Client: The target is a VRR-NUC domain-containing protein: MREAVVENKLRNATKQRGGIALKFTSPGLAGVPDRLIILPGEKYAFVEVKRPGGKTRPIQKIRHQQLRNLGCKVYILDHPDNITDILNEIQAV
The starting antibody Fv, numbered sequentially along each chain, is: VH: EVQLVQSGAEVKKPGSSVKVSCKASGGDDTQPYYSWVRQAPGQGLEWMGGISTVLGTANYAQKFQGRVTITADESTSTAYMELSSLRSEDTAVYYCARYGLSGPYAVSWGQGTLVTVSS VL: NFMLTQPHSVSESPGKTVTISCTRSSGNIGDDSVYWYQQRPGSAPTTVIYRNSNRPSGVPDRFSGSIDSSSNSASLTISGLKTEDEADYYCQSSDYRIRVAVFGGGTKLTVL

In silico complex, binder last:
């Protein structure tokens, strides 16, 4: 359950910035990111949460690229120490 | 683990432009940020700008705004920096650096590219 | 923008401990990750600390990084100092709101 630890830290850090880390699902479309992060000012991104050392599955890579091609931001978060850098990048846009 | 290889040294005349490349190898699942940093002879490191491959946008130090263009080609894992209207003060070693937003997180540095601007 | 201020030079004997400071002029040191780079003469920089306190693989554990919100600063500490540690050291942080990086002026470490 190391992924759950990373995910809980992401949710808490998002809340501390006044945002919401929504669980994201799409029945019938595999490989969508785990979370939709929304920060104040209409700043949002998709985040795929992994346990430390976890790899992106092939279907997830395809889906992430599809979302990026549509203009969406997609991040991979595999360590709680990187949460600040990811949220900073989301908020700056 | 990630290796950055930059294009070779260049000698340029004032008023011309230079484009330096930085090719990354290794690191399959990362969302890199590329930074360009220069160092004039005997001087410290000076940040020029960088590009977020996730955002697809570059930002520049105010000093270089209007003269520098930074791009990335994800299909070839290559970042580029182009500096225009060169002057003798632009003589420096130009470095690329790569920051991973997922593992590996350690910042990788290219070997540097000497650009000499002389008449 | 803010500045990062480092001492111009520091020196210390082999086996001793040295600390190089990096003080942020405005805003909070904790808002953005701090990185430390080592540069030997004629070489490209290499990373000794990333994200405030993490060591890349291959960097000895005698290198440590920290931040201190009360002094608004970061520190690189090198214990058990070796002659091979003689180099220039740079801190780097960012202002994420405007997406710019900021480098310190660098510190020349001499090991006597």

Consultant: All the structures and binding effects we discuss are computed predictions, not measurements.

Client: The first round changes Y to S at position L:96, in the light chain. Does this variant retain less affinity than the starting sequence?

Consultant: Yes, it is predicted to retain far less. L:Y96, in CDR-L3, rests against N88 and Q91 on a target helix. With serine, no reliable binding arrangement emerges, perhaps because so small a side chain cannot cover the surface the ring does.

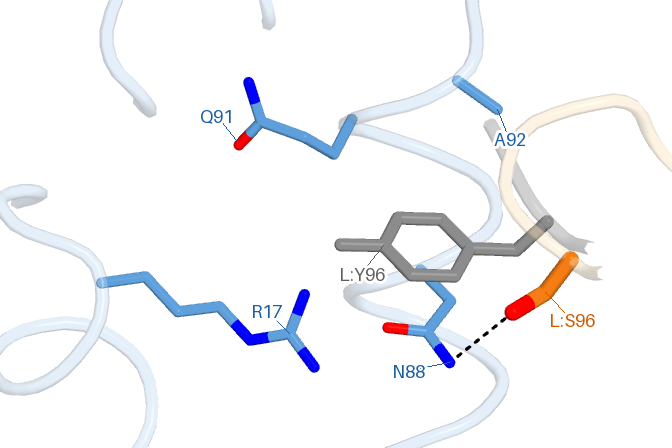
Y to S at position L:96, with the old side chain gray, the new one orange and target R17, N88, Q91 and A92 blue. In every panel, a dashed line is a polar contact in that particular model; the text follows the consensus of the predictions, so the two can differ.

Client: Relative to the parent sequence, our best so far, would D to L at position L:31 raise or lower binding?

Consultant: Lower it sharply, the prediction says. L:D31, in CDR-L1, hydrogen bonds to target N88 through its backbone, and the leucine variant cannot be placed with confidence. Leucine has the same backbone atoms, so aspartate may matter for the loop's shape.

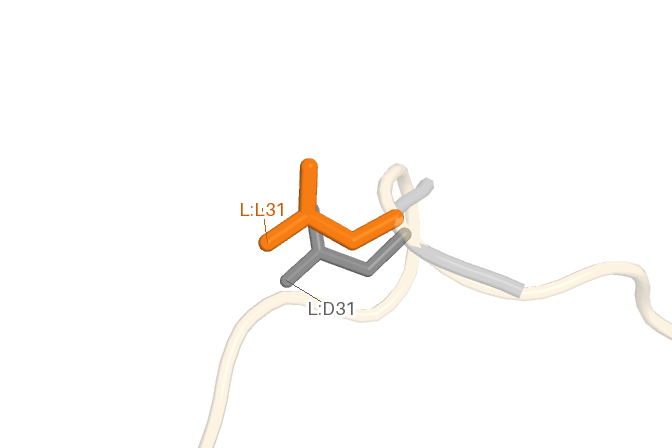
D to L at position L:31, with no target residue near enough to show.

Client: If we change Q to E at position H:31, in the heavy chain, do we lose affinity?

Consultant: Yes, predicted affinity falls steeply. H:Q31, in CDR-H1, only brushes target R68, V74 and I76, yet glutamate leaves the complex uncertain. It trades a neutral amide for a negative charge, though such light contacts do not explain so large a loss.

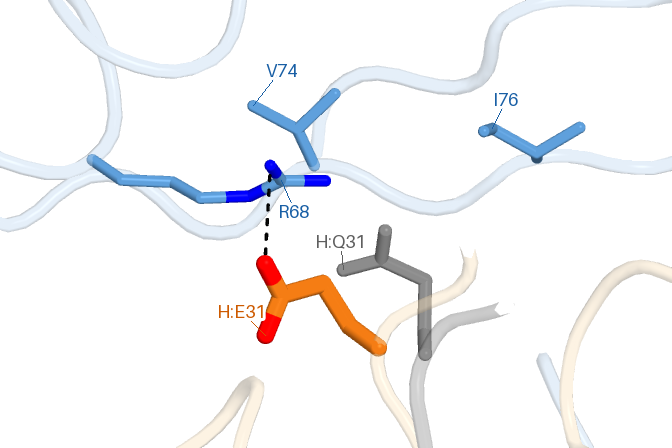
Q to E at position H:31, near target R68, V74 and I76.

Client: Does the variant with S to R at position H:102 retain less affinity than the parent sequence?

Consultant: No, it is predicted to hold more, and it becomes the parent sequence. In CDR-H3, serine lies against target I76. Arginine keeps that contact, packs and forms a salt bridge with target D78, and hydrogen bonds to the backbone of target G54. Elsewhere, H:L55 gains a backbone hydrogen bond to target K73, and H:L101 meets target I86. The longer reach plausibly helps.

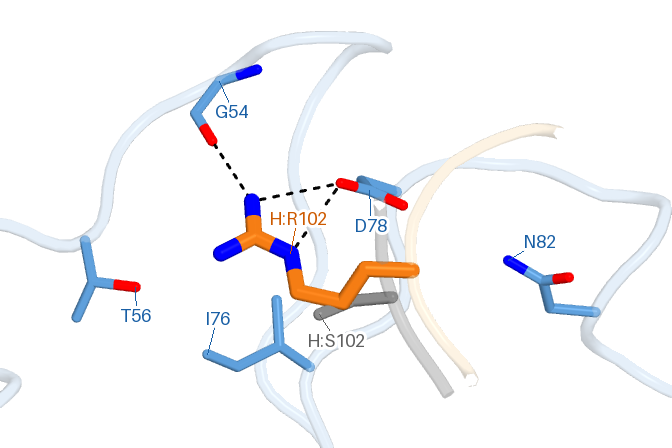
S to R at position H:102, with target G54, T56, I76, D78 and N82.

Client: Would G to A at position H:103 be expected to raise or lower binding?

Consultant: Lower it, most likely. The H:G103 backbone hydrogen bonds to target D78 and N82, whereas alanine merely grazes D78. H:Y105 gains contacts, but H:L101 leaves target I86 and L:Y35 loses its bond to target D85. Glycine may allow a backbone shape that alanine resists.

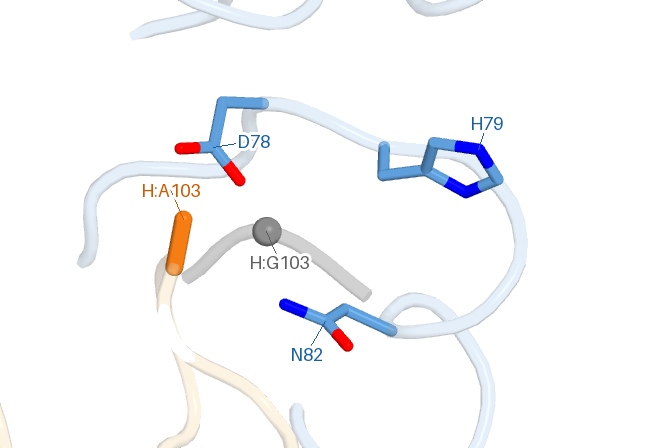
G to A at position H:103, beside target D78, H79 and N82.

Client: If we change R to L at position L:99, do we lose affinity?

Consultant: Yes, computed affinity falls. L:R99, in CDR-L3, sits against target A92, and leucine touches both that residue and target E89. However, H:L55 loses its bond to target K73, and L:Y96 parts from target Q91. Those losses may outweigh the extra packing.

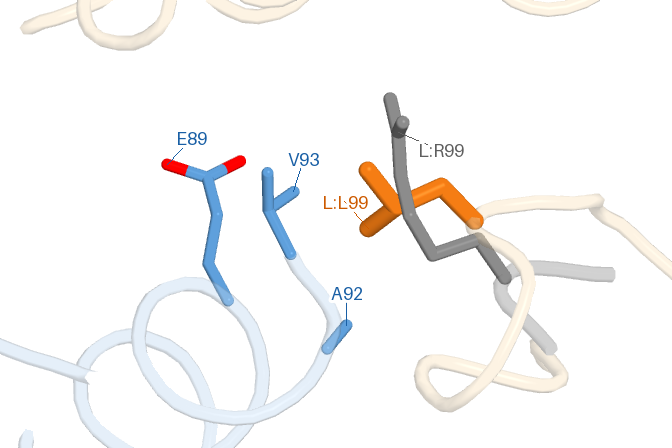
R to L at position L:99, with target E89, A92 and V93.

Client: Does Y to T at position L:96 leave less affinity than the parent sequence has?

Consultant: Yes, far less in the prediction. Tyrosine's packing against target N88 and Q91 gives way to a complex with no dependable arrangement. Threonine, like serine, offers a hydroxyl without a ring, which suggests that a hydroxyl alone is not enough.

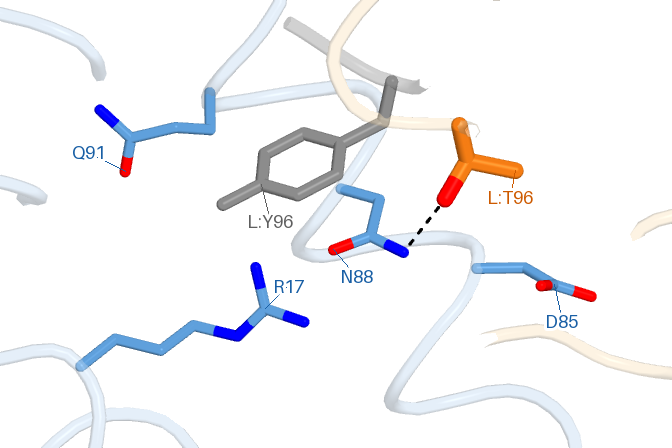
Y to T at position L:96, near target R17, D85, N88 and Q91.

Client: Would G to L at position H:103 raise or lower binding?

Consultant: It is expected to lower it. Glycine's backbone bonds to target D78 and N82 disappear, and leucine only skims target G53 and D78. H:Y105 again picks up target D78, H79 and N82, apparently without compensating. Neither a small nor a large nonpolar side chain seems to suit this spot.

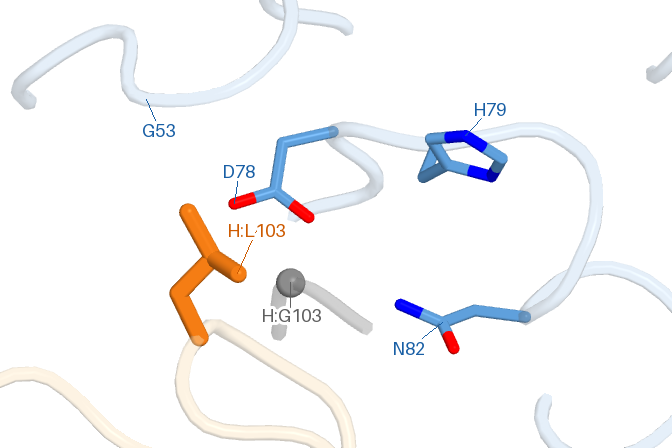
G to L at position H:103, with target G53, D78, H79 and N82.

Client: If we change Q to N at position H:31, do we lose affinity?

Consultant: Yes, modelled affinity drops a long way. In this parent sequence H:Q31 has no consistent target contact, while the shorter asparagine lies against target Y75 and bonds to the backbone of target I76. The contacts therefore do not explain the result.

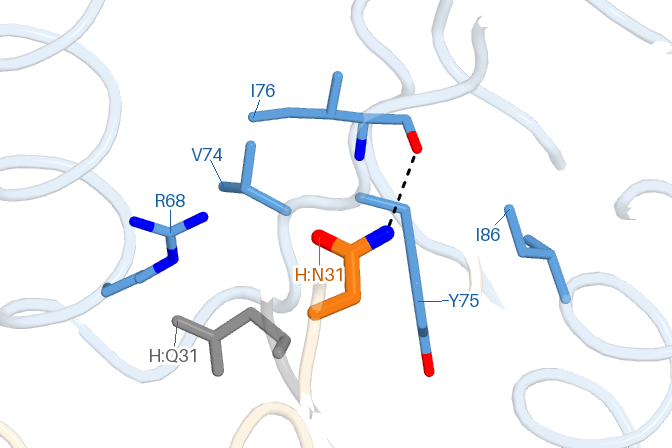
Q to N at position H:31, among target R68, V74, Y75, I76 and I86.

Client: Does the variant with Y to K at position H:33 retain less affinity?

Consultant: No, it is predicted to hold more, so the change is carried forward. Both residues make only glancing contact with target E89 from CDR-H1, and H:L55 loses its bond to target K73. A positive charge near that glutamate may help, but no new contact confirms it.

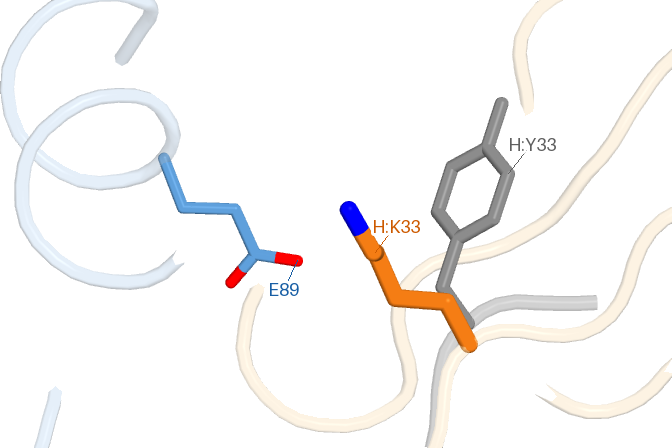
Y to K at position H:33, beside target E89.

Client: Relative to this new parent sequence, would D to N at position L:32 raise or lower binding?

Consultant: Neither; predicted binding is about the same, and the parent sequence stays. Aspartate and asparagine both just reach target N88, so the charge at this CDR-L1 position seems to matter little.

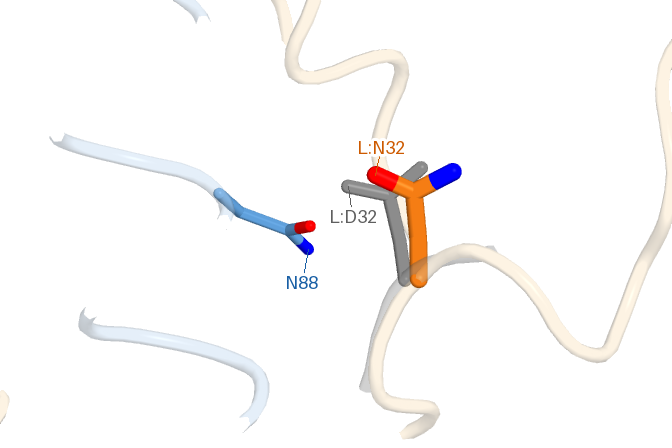
D to N at position L:32, beside target N88.

Client: If we change R to Y at position H:102, do we lose affinity?

Consultant: Yes, predicted affinity falls. Tyrosine keeps the packing against target I76 and D78 and bonds to the backbone of target T56 as well as G54, but has no salt bridge. H:G103 loses both backbone bonds, and L:R51 loses its bond to the backbone of target D81. The rigid ring may unsettle its neighbors, despite gains that include a salt bridge from H:K33 to target E89.

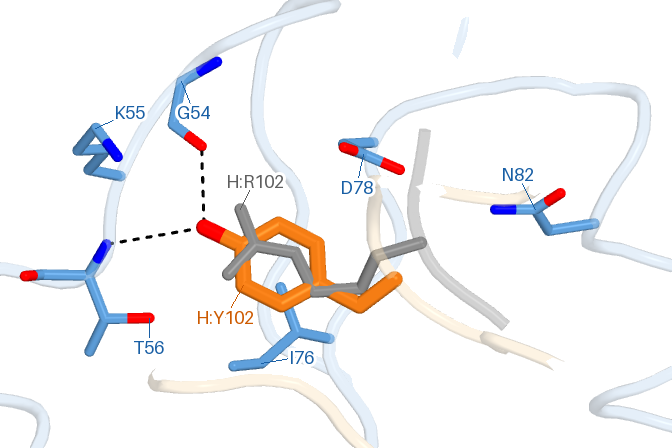
R to Y at position H:102, with target G54, T56, I76, D78 and N82.

Client: Does R to Q at position H:102 leave less affinity than the parent sequence has?

Consultant: No, it is predicted to retain about the same, and arginine stays. Glutamine keeps only the packing against target I76, giving up target G54 and D78. The salt bridge thus appears dispensable. What arginine and glutamine share is a long, flexible, polar side chain, and that may count for more.

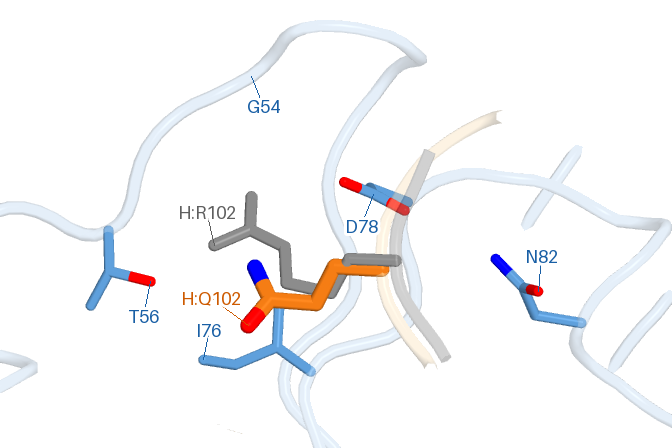
R to Q at position H:102, near target G54, T56, I76, D78 and N82.

Client: Would V to T at position H:54 be expected to raise or lower binding?

Consultant: Lower it, most likely. Both residues, in CDR-H2, nestle against K73 and Y75 on a target strand, but threonine swaps a methyl for a hydroxyl, which may suit that nonpolar contact less. H:Q31 also shifts from target Y75 and I76 to target R68, while H:D29 gains a bond to target T56.

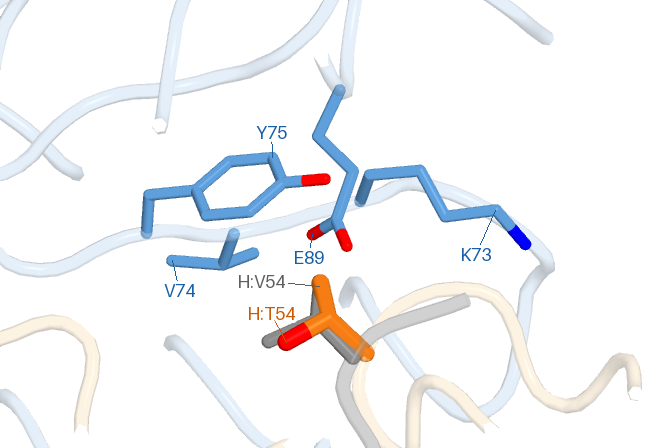
V to T at position H:54, with target K73, V74, Y75 and E89.

Client: If we change Q to V at position H:31, do we lose affinity?

Consultant: Yes, the computed loss is large. In the current parent sequence, H:Q31 lies against target Y75 and I76 and hydrogen bonds to the latter's backbone. Valine, short and unable to make that side-chain bond, only brushes target R68 and V74, and H:G103 loses its bond to target N82. Taken with glutamate and asparagine, this suggests that both glutamine's length and its amide matter.

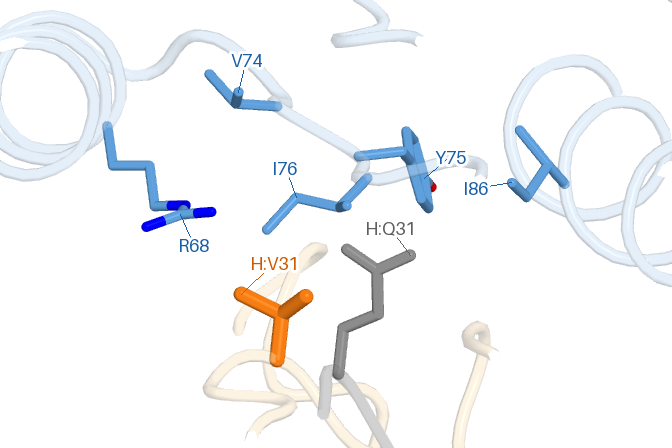
Q to V at position H:31, among target R68, V74, Y75, I76 and I86.

Client: Does the variant with G to P at position H:100 retain less affinity?

Consultant: No, it is predicted to hold more, and it becomes the parent sequence. Either residue scarcely meets target N82, so contacts do not explain the gain. Proline restricts the backbone and may steady CDR-H3 in a shape suited to binding.

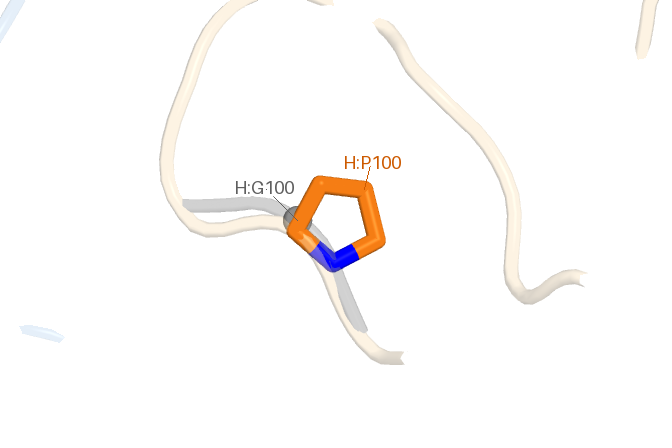
G to P at position H:100, with no target residue close enough to appear.

Client: Would Y to K at position L:96 raise or lower binding?

Consultant: It is expected to lower it. Lysine keeps tyrosine's contact with target N88, loses target Q91 and brings a positive charge near target R17, which probably repels it. Although H:L101 gains contact with target E89, L:D31 loses its bond to target N88 and L:R51 its salt bridge with target D85.

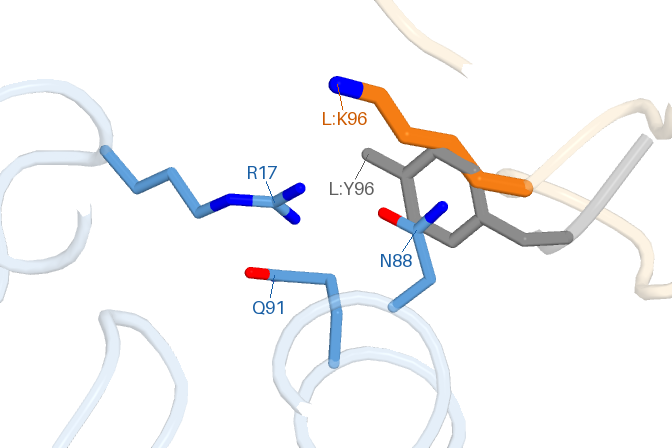
Y to K at position L:96, near target R17, N88 and Q91.

Client: Which design comes out best overall?

Consultant: The one combining S to R at position H:102, Y to K at position H:33 and G to P at position H:100. It is predicted to bind far better than the start, with a confidently modelled interface. Its sequence is: VH: EVQLVQSGAEVKKPGSSVKVSCKASGGDDTQPKYSWVRQAPGQGLEWMGGISTVLGTANYAQKFQGRVTITADESTSTAYMELSSLRSEDTAVYYCARYPLRGPYAVSWGQGTLVTVSS VL: NFMLTQPHSVSESPGKTVTISCTRSSGNIGDDSVYWYQQRPGSAPTTVIYRNSNRPSGVPDRFSGSIDSSSNSASLTISGLKTEDEADYYCQSSDYRIRVAVFGGGTKLTVL

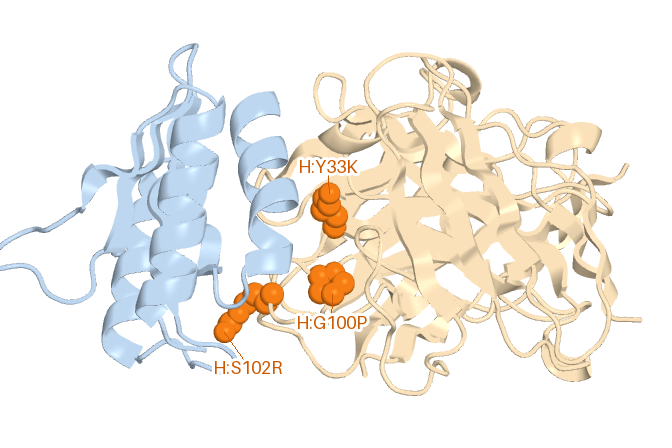
The whole final complex, with the target pale blue, the binder pale orange and side chains that differ from the start as orange spheres.

Client: What does this target want from a binder?

Consultant: Along the target strand from K73 to I76, the predictions favor glutamine at H:31 and nonpolar valine at H:54. Around target D78, they favor a long, flexible, polar residue at H:102, either arginine or glutamine, and glycine at H:103 for its backbone bonds. Against the target helix at N88 and Q91, they favor tyrosine at L:96, supported by aspartate at L:31 and arginine at L:99. Proline at H:100 and lysine at H:33 are preferred despite little direct contact.

The modelled interface also uses H:L55 and H:L101 for packing, H:S52 to bond with target E89, and L:S33, L:Y35 and L:R51 as polar partners for target D85, though no round varies these.

The predictions argue against replacing H:Q31 even with a close relative, adding a side chain at H:103, or putting an aromatic ring at H:102. They also disfavor a hydroxyl at H:54, leucine at L:31 or L:99, and a small or positively charged residue at L:96.